# Tuning a helical minibinder against TrpR YerC/YecD

The starting design is a 66-residue minibinder whose three helices lie against TrpR YerC/YecD from Oscillospiraceae.

Target sequence, possibly a single domain of the protein: MIDRIKDSNTDKLAAGIVCIRTVEEAYRFLSDLCTISEITEMSKRLTAAEMLREGNTYNEIAEKTHLSTATITRVNRALRYGSDGYSMVLDRIGK

Starting binder: SRREARREAILALQERASEETLDKIDDIFDRYDELLVQNGGNLPDEVEDAFEDSLLDEIVAVVENQ

Modelled complex:
Amino acid sequence: MIDRIKDSNTDKLAAGIVCIRTVEEAYRFLSDLCTISEITEMSKRLTAAEMLREGNTYNEIAEKTHLSTATITRVNRALRYGSDGYSMVLDRIGK
Amino acid sequence: SRREARREAILALQERASEETLDKIDDIFDRYDELLVQNGGNLPDEVEDAFEDSLLDEIVAVVENQ
Repeated sequence: MIDRIKDSNTDKLAAGIVCIRTVEEAYRFLSDLCTISEITEMSKRLTAAEMLREGNTYNEIAEKTHLSTATITRVNRALRYGSDGYSMVLDRIGK
Repeated sequence: SRREARREAILALQERASEETLDKIDDIFDRYDELLVQNGGNLPDEVEDAFEDSLLDEIVAVVENQ
């Protein structure tokens, strides 16, 4: 998966993310890079990943986040069979 | 653990897969996702292992036959 998305442009994006040191810097970068809708969607996916790790059902997650079942299943697929990115971040922020 | 070992195996198989085989793997994931949807996203522990083993077996089969 990771090898399939890597190129000089995505490497630059990843390096940019790694440079961020504070929540303020993260908000500045995200707000320049993304629409409000894109930021909101990403935040809901992270919440869904957290709720899945806690054992919540798809219905509970949909009610809380207003994400579609299709989106929730993709988050679950990433948690189950992905690159451990959700779990890594959630562990580090104490979730 | 068994879950971690299966996850690592699936990731390694995807790295070996051609684009055509990755499409087949996506179809396999879609079928297993639907089974999870039908069960509210959670399966009993004893069913989880059989579910995961079956998924891994299907992915192995399509990668080995590419």

Binder helix 2 runs along the target, pairing Glu19 with target Arg4, and Asp30 and Asp33 with target Arg77. From helix 3, binder Glu48 and Glu52 reach target Arg80. Side chains from all three helices gather around target Tyr81, while the loop after helix 2 meets target Tyr58.

All structures and binding effects here are computed predictions rather than experimental measurements. Every substitution is in the binder, and each mutant is built on and compared with the baseline, the best design so far.

## p.Phe29Val and p.Glu52Val

Binder Phe29 rests against target Arg77 and Tyr81. Glu52 forms a salt bridge with target Arg80 and both hydrogen-bonds to and leans on Tyr81. With valine at both positions, predicted affinity is much lower, and the complex cannot be modelled reliably. Losing an aromatic surface and a charge together plausibly undermines the site around target Tyr81.

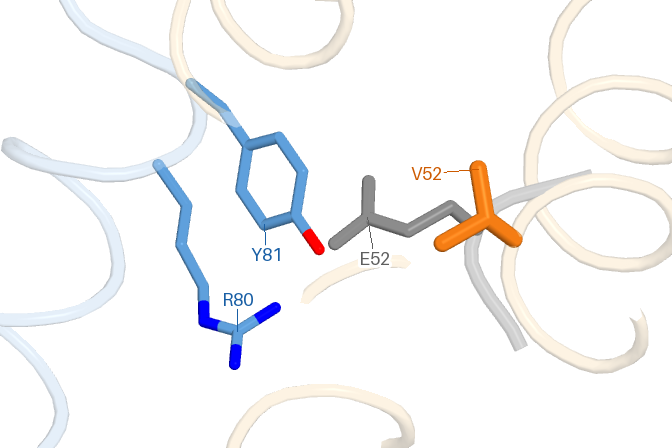
The p.Glu52Val mutant is laid onto the earlier pose near target Arg80 and Tyr81, with the old side chain gray, the new one orange and target residues blue. Only one of the repeated predictions is pictured each time, with dashes for its possible hydrogen bonds; the discussion ignores those that don't recur across predictions.

## p.Arg7Ala and p.Glu19Asp

Binder Arg7 lies against target Arg80 and Tyr81, and Glu19 pairs with target Arg4. Shortening both gives lower predicted affinity. The mutant's placement is too uncertain to read contacts from, so either substitution could be responsible.

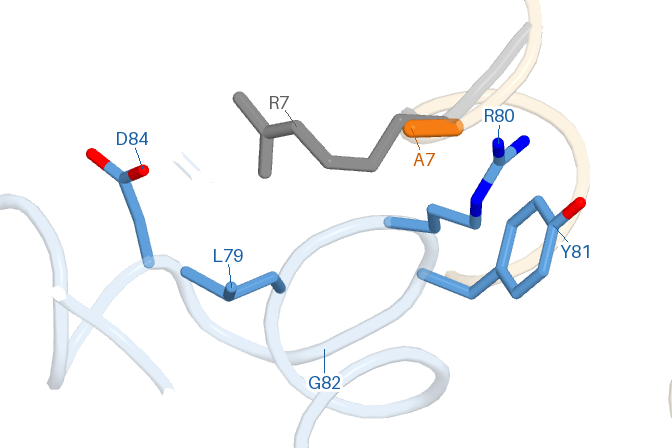
The p.Arg7Ala mutant is laid onto the earlier pose beside target Arg80, Tyr81 and Gly82.

## p.Arg7Glu and p.Phe51Leu

This mutant reverses the charge of binder Arg7, next to target Arg80 and Tyr81, and shrinks Phe51, which only grazes those residues. Predicted affinity is far lower, again without a dependable model of the complex. An acid near target Arg80 looks attractive, but arginine's long side chain may matter more as a packing surface, and the Phe51 change could also contribute.

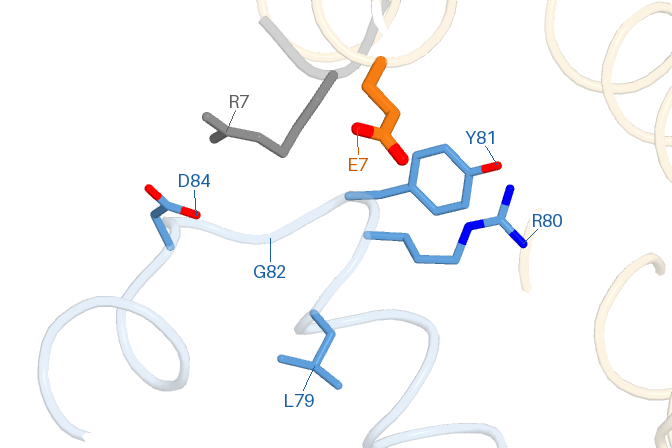
Position 7 carries p.Arg7Glu near target Arg80, Tyr81 and Asp84.

## p.Gly40Asn

Gly40, in the binder loop, makes a backbone-to-backbone hydrogen bond with target Tyr58. Asparagine here gives higher predicted affinity. The original bond survives, while Asn40 settles against target Thr57 and Asn59 and adds hydrogen bonds to Thr57 and the backbone of Tyr58 and Asn59. Asparagine tolerates many conformations that glycine favors, so it probably adds these bonds without straining the loop. This mutant becomes the baseline.

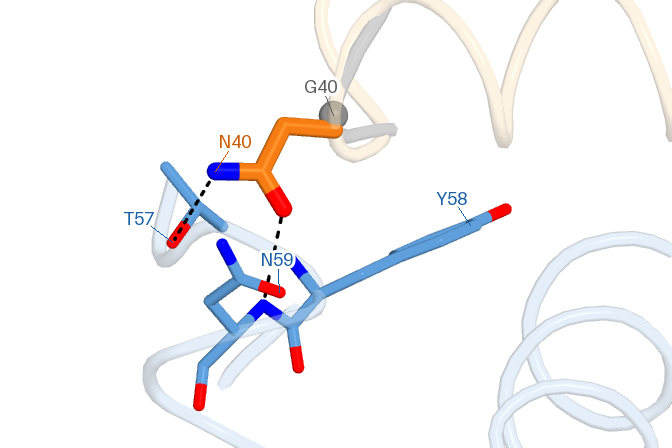
The p.Gly40Asn substitution is shown with target Thr57, Tyr58 and Asn59.

## p.Asp33Ser

Binder Asp33 touches target Thr73 and forms a salt bridge with Arg77. Predicted affinity is much lower with serine, which only brushes Thr73 and cannot supply the charge. Binder Asp30 also loses its bridge to target Arg77, and Glu52 its packing against Tyr81. A new backbone hydrogen bond from binder Ala17 to target Arg4 does not compensate. The acid at 33 seems to steady the surrounding interface.

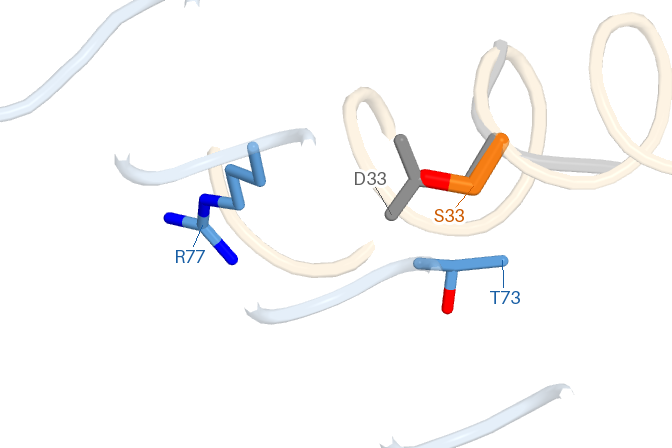
Target Thr73 and Arg77 are drawn beside p.Asp33Ser.

## p.Glu48Asp and p.Glu52Leu

Both binder glutamates pair with target Arg80, and Glu52 also bonds to and lies against Tyr81. The double mutant has lower predicted affinity. Asp48 keeps its salt bridge, whereas Leu52 retains only the nonpolar contact with Tyr81. The lost polar interactions at 52 are the likelier cause.

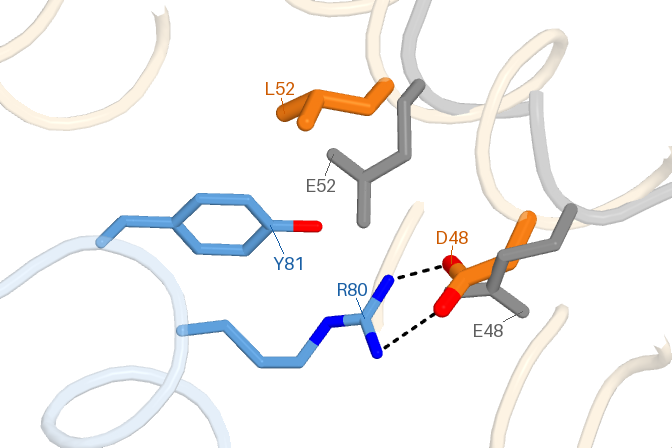
Substitutions p.Glu52Leu and p.Glu48Asp appear with target Arg80 and Tyr81.

## p.Glu15Trp and p.Phe29Leu

Binder Glu15 sits near the like-charged target Asp3, while Phe29 lies against target Arg77 and Tyr81. Here predicted affinity is lower. Trp15 finds target Ile2 and Leu29 keeps both neighbors, so the contacts offer no clear explanation. Leucine may cover them less well than a flat ring does.

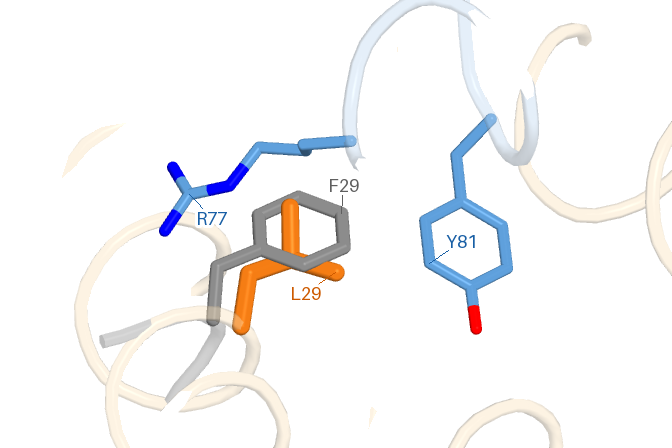
The p.Phe29Leu substitution is shown against target Arg77 and Tyr81.

## p.Arg7His and p.Val37Tyr

In the baseline, binder Arg7 contacts target Tyr81, and Val37 contacts target Tyr58 and Thr69. Introducing these two rings leaves predicted affinity far lower. Both keep their neighbors, and His7 adds a hydrogen bond to the backbone of target Gly82. However, binder Glu52 loses its hold on Tyr81, and Asn40 its packing with target Asn59. One or both rings may nudge the binder out of register.

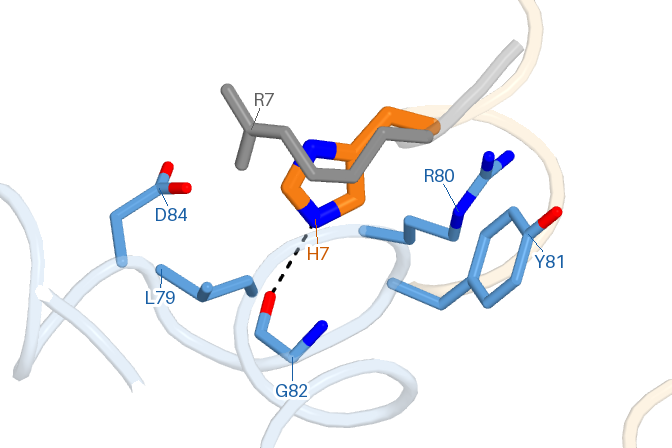
The view shows p.Arg7His near target Tyr81 and Gly82.

## p.Gly41Ile

Binder Gly41 makes only glancing contact with target Tyr58, Asn76 and Arg80. With isoleucine, predicted affinity is sharply lower. Ile41 presses against target Thr57 and Tyr58, but binder Asn40 loses its backbone-to-backbone bond with Tyr58, and Leu36 shifts from target Arg80 to Tyr58. The loop probably needs glycine's small size or conformational freedom.

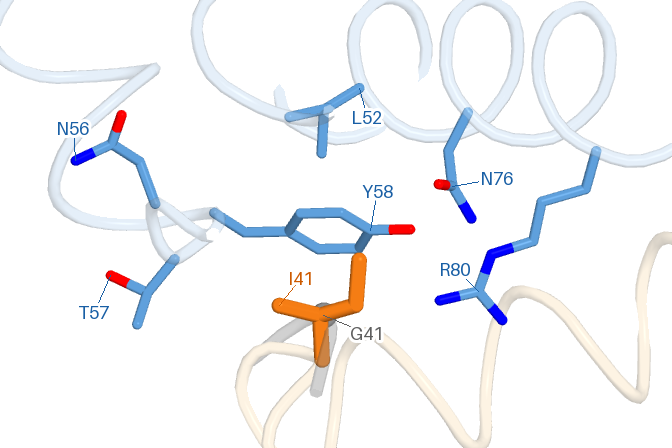
Target Thr57, Tyr58, Asn76 and Arg80 surround p.Gly41Ile.

## p.Asp26Glu and p.Leu36Tyr

Binder Asp26 just reaches target Arg77, and Leu36 rests on target Arg80. Enlarging both results in lower predicted affinity. Yet Glu26 forms salt bridges with target Arg74 and Arg77, while Tyr36 contacts Tyr58 and Arg80 and hydrogen-bonds to the latter. These apparent gains leave the result unexplained.

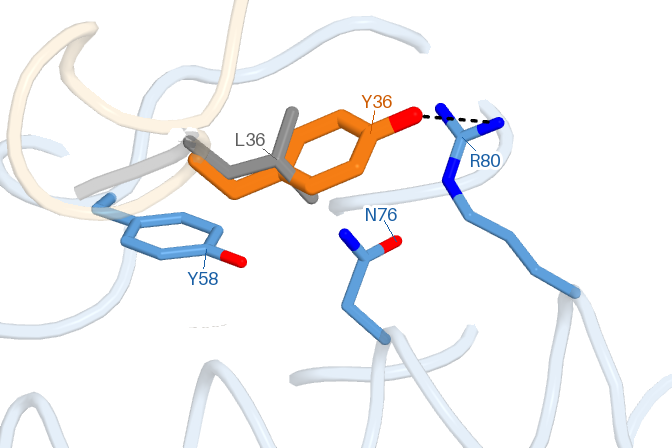
The p.Leu36Tyr substitution is drawn with target Tyr58, Asn76 and Arg80.

## p.Leu11Lys and p.Tyr32Phe

Binder Leu11 lies against target Gly82, and Tyr32 has no persistent target contact. Predicted affinity is higher for this pair. Lys11 lies along target Tyr81 and forms a salt bridge with Asp84, while Phe32 lightly brushes Arg80 and Tyr81. Binder Gln14 gains a hydrogen bond to the Tyr81 backbone, although Leu36 leaves target Arg80, and binder Arg7 and Glu8 approach like charges. Lysine's combination of a nonpolar stem and charged tip is a plausible explanation, but neither substitution is tested alone. Both enter the baseline.

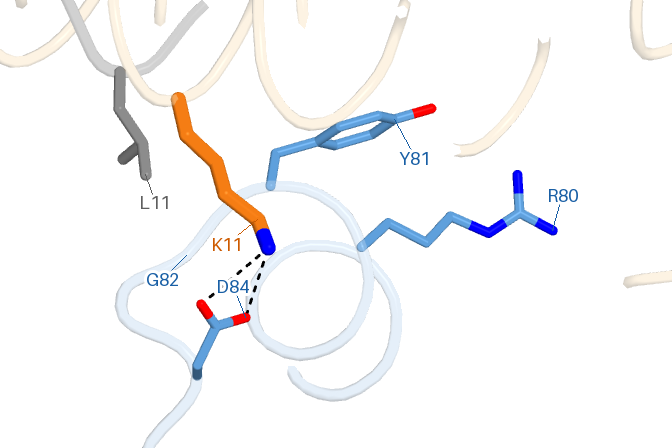
The p.Leu11Lys substitution is shown near target Tyr81, Gly82 and Asp84.

## p.Gly41Ser and p.Glu52Asp

Binder Gly41 now skims target Tyr58, and Glu52 bonds to target Arg80 and Tyr81. These modest changes give much lower predicted affinity. Ser41 contacts Tyr58 and Asp52 keeps both polar interactions, while binder Arg7 leaves Arg80 to pair with target Asp84. The contacts do not reveal the cause. Given the isoleucine result, losing Gly41 is a suspect, though the shorter acid may also pull helix 3 out of place.

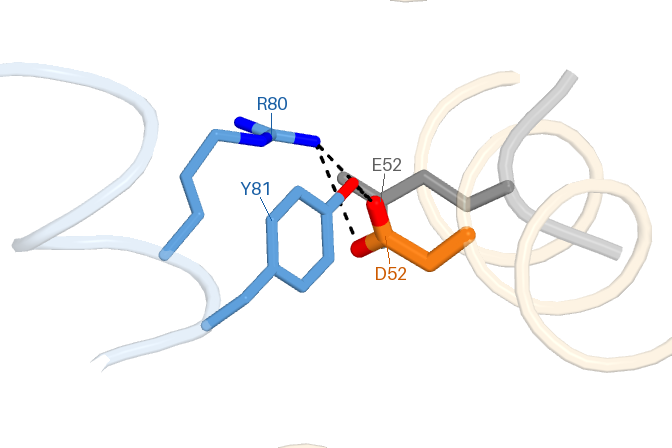
Target Arg80 and Tyr81 are shown with p.Glu52Asp.

## p.Asp33Glu and p.Asn42Val

Binder Asp33 touches target Thr73 and pairs with Arg77, while Asn42 is at the fringe of target Thr57. This mutant shows higher predicted affinity. Glu33 preserves both interactions and also lies along Arg77, and Val42 sits against Thr57. Binder Leu36 returns to target Arg80 and Asn40 hydrogen-bonds to Thr57, though Val37 loses contact with target Tyr58 and Thr73. Unlike serine, glutamate keeps the charge at 33, and either substitution may improve the fit. Both are carried forward.

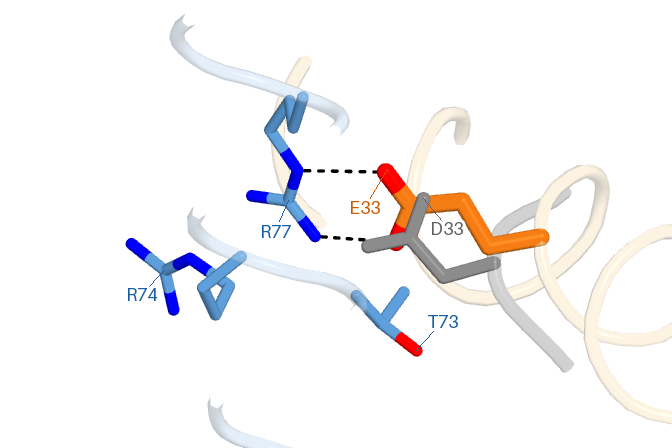
The p.Asp33Glu substitution appears beside target Thr73, Arg74 and Arg77.

## p.Glu19Asp

Binder Glu19 lies alongside target Arg4 and forms a salt bridge with it. Predicted affinity is essentially unchanged with aspartate, and the baseline stands. Asp19 gives up the packing but keeps the bridge, so length seems unimportant here. That points to p.Arg7Ala in the earlier pair, although the background differs.

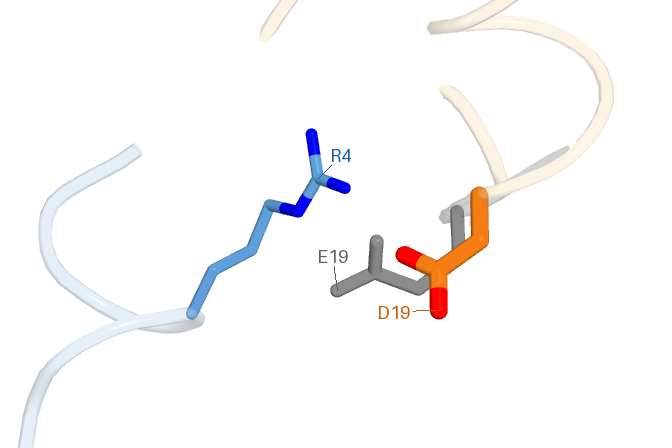
Target Arg4 is drawn with p.Glu19Asp.

## p.Asp23Asn and p.Phe51Met

Binder Asp23 also pairs with target Arg4, while Phe51 remains on the margin of target Arg80 and Tyr81. Predicted affinity stays about level, so neither substitution is kept. Asn23 has no lasting target contact, and Met51 is as peripheral as phenylalanine. Binder Glu19 may be enough to satisfy Arg4.

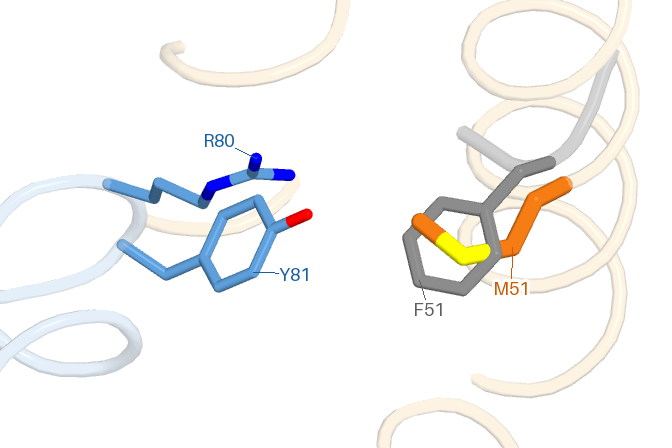
The view shows p.Phe51Met near target Arg80 and Tyr81.

## p.Glu8Ala and p.Glu48Asp

Binder Glu8 is close to the like-charged target Asp84, and Glu48 pairs with target Arg80. There is little change in predicted affinity, and the baseline is retained. Ala8 removes the possible repulsion and Asp48 keeps the bridge, while binder Leu36 loses contact with Arg80. Small effects could cancel, but tolerance of Asp48 supports attributing the earlier loss to p.Glu52Leu.

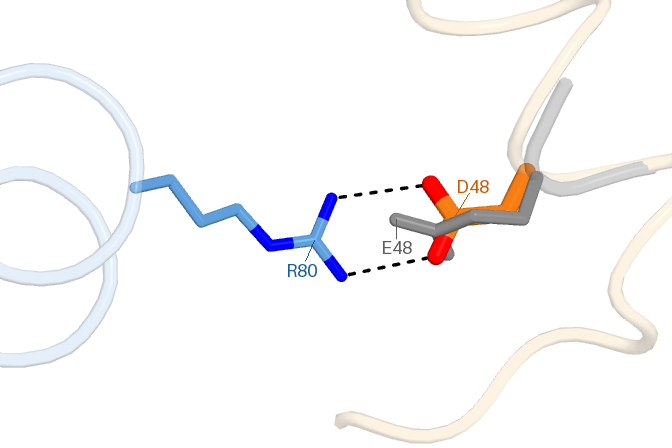
The p.Glu48Asp substitution is shown with target Arg80.

## The resulting design

The best design combines p.Leu11Lys, p.Tyr32Phe, p.Asp33Glu, p.Gly40Asn and p.Asn42Val. Its predicted affinity is much higher than that of the starting design, and its interface is modelled with confidence.

Final binder: SRREARREAIKALQERASEETLDKIDDIFDRFEELLVQNNGVLPDEVEDAFEDSLLDEIVAVVENQ

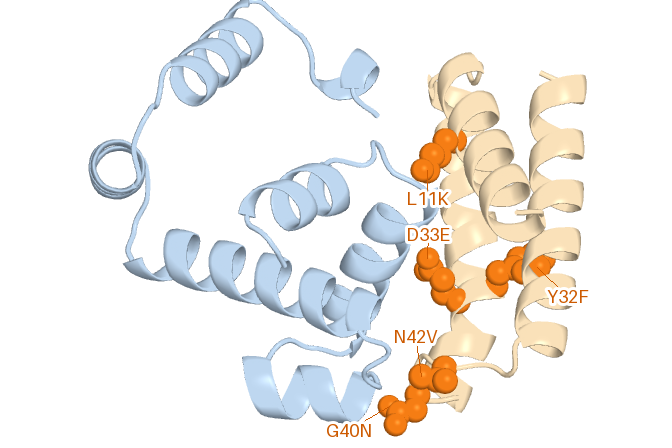
The whole final complex shows the target in pale blue and the binder in pale orange, with side chains that differ from the start as orange spheres.

## What this target wants

The predictions favor acids facing target Arg77 and Arg80, above all at binder position 33, with Asp26, Asp30, Glu48 and Glu52 completing the network. Either acid appears acceptable at 48, and at 19 opposite target Arg4.

Around target Tyr81, the models favor long or aromatic binder side chains: Arg7, Phe29 and Glu52, supported by Ile10 and Leu55. Every mutant replacing Arg7, Phe29 or Glu52 has lower predicted affinity, though each carries a second substitution. Binder Lys11, introduced with Phe32, adds a positive charge for target Asp84.

Against target Thr57 to Asn59, the preferred binder loop has hydrogen-bonding Asn40, unencumbered Gly41 and small, nonpolar Val42. The predictions argue against removing the charge at 33 or adding a side chain at 41 and, less directly, against tyrosine at 36 or 37, even where the larger residue appears to make more contacts.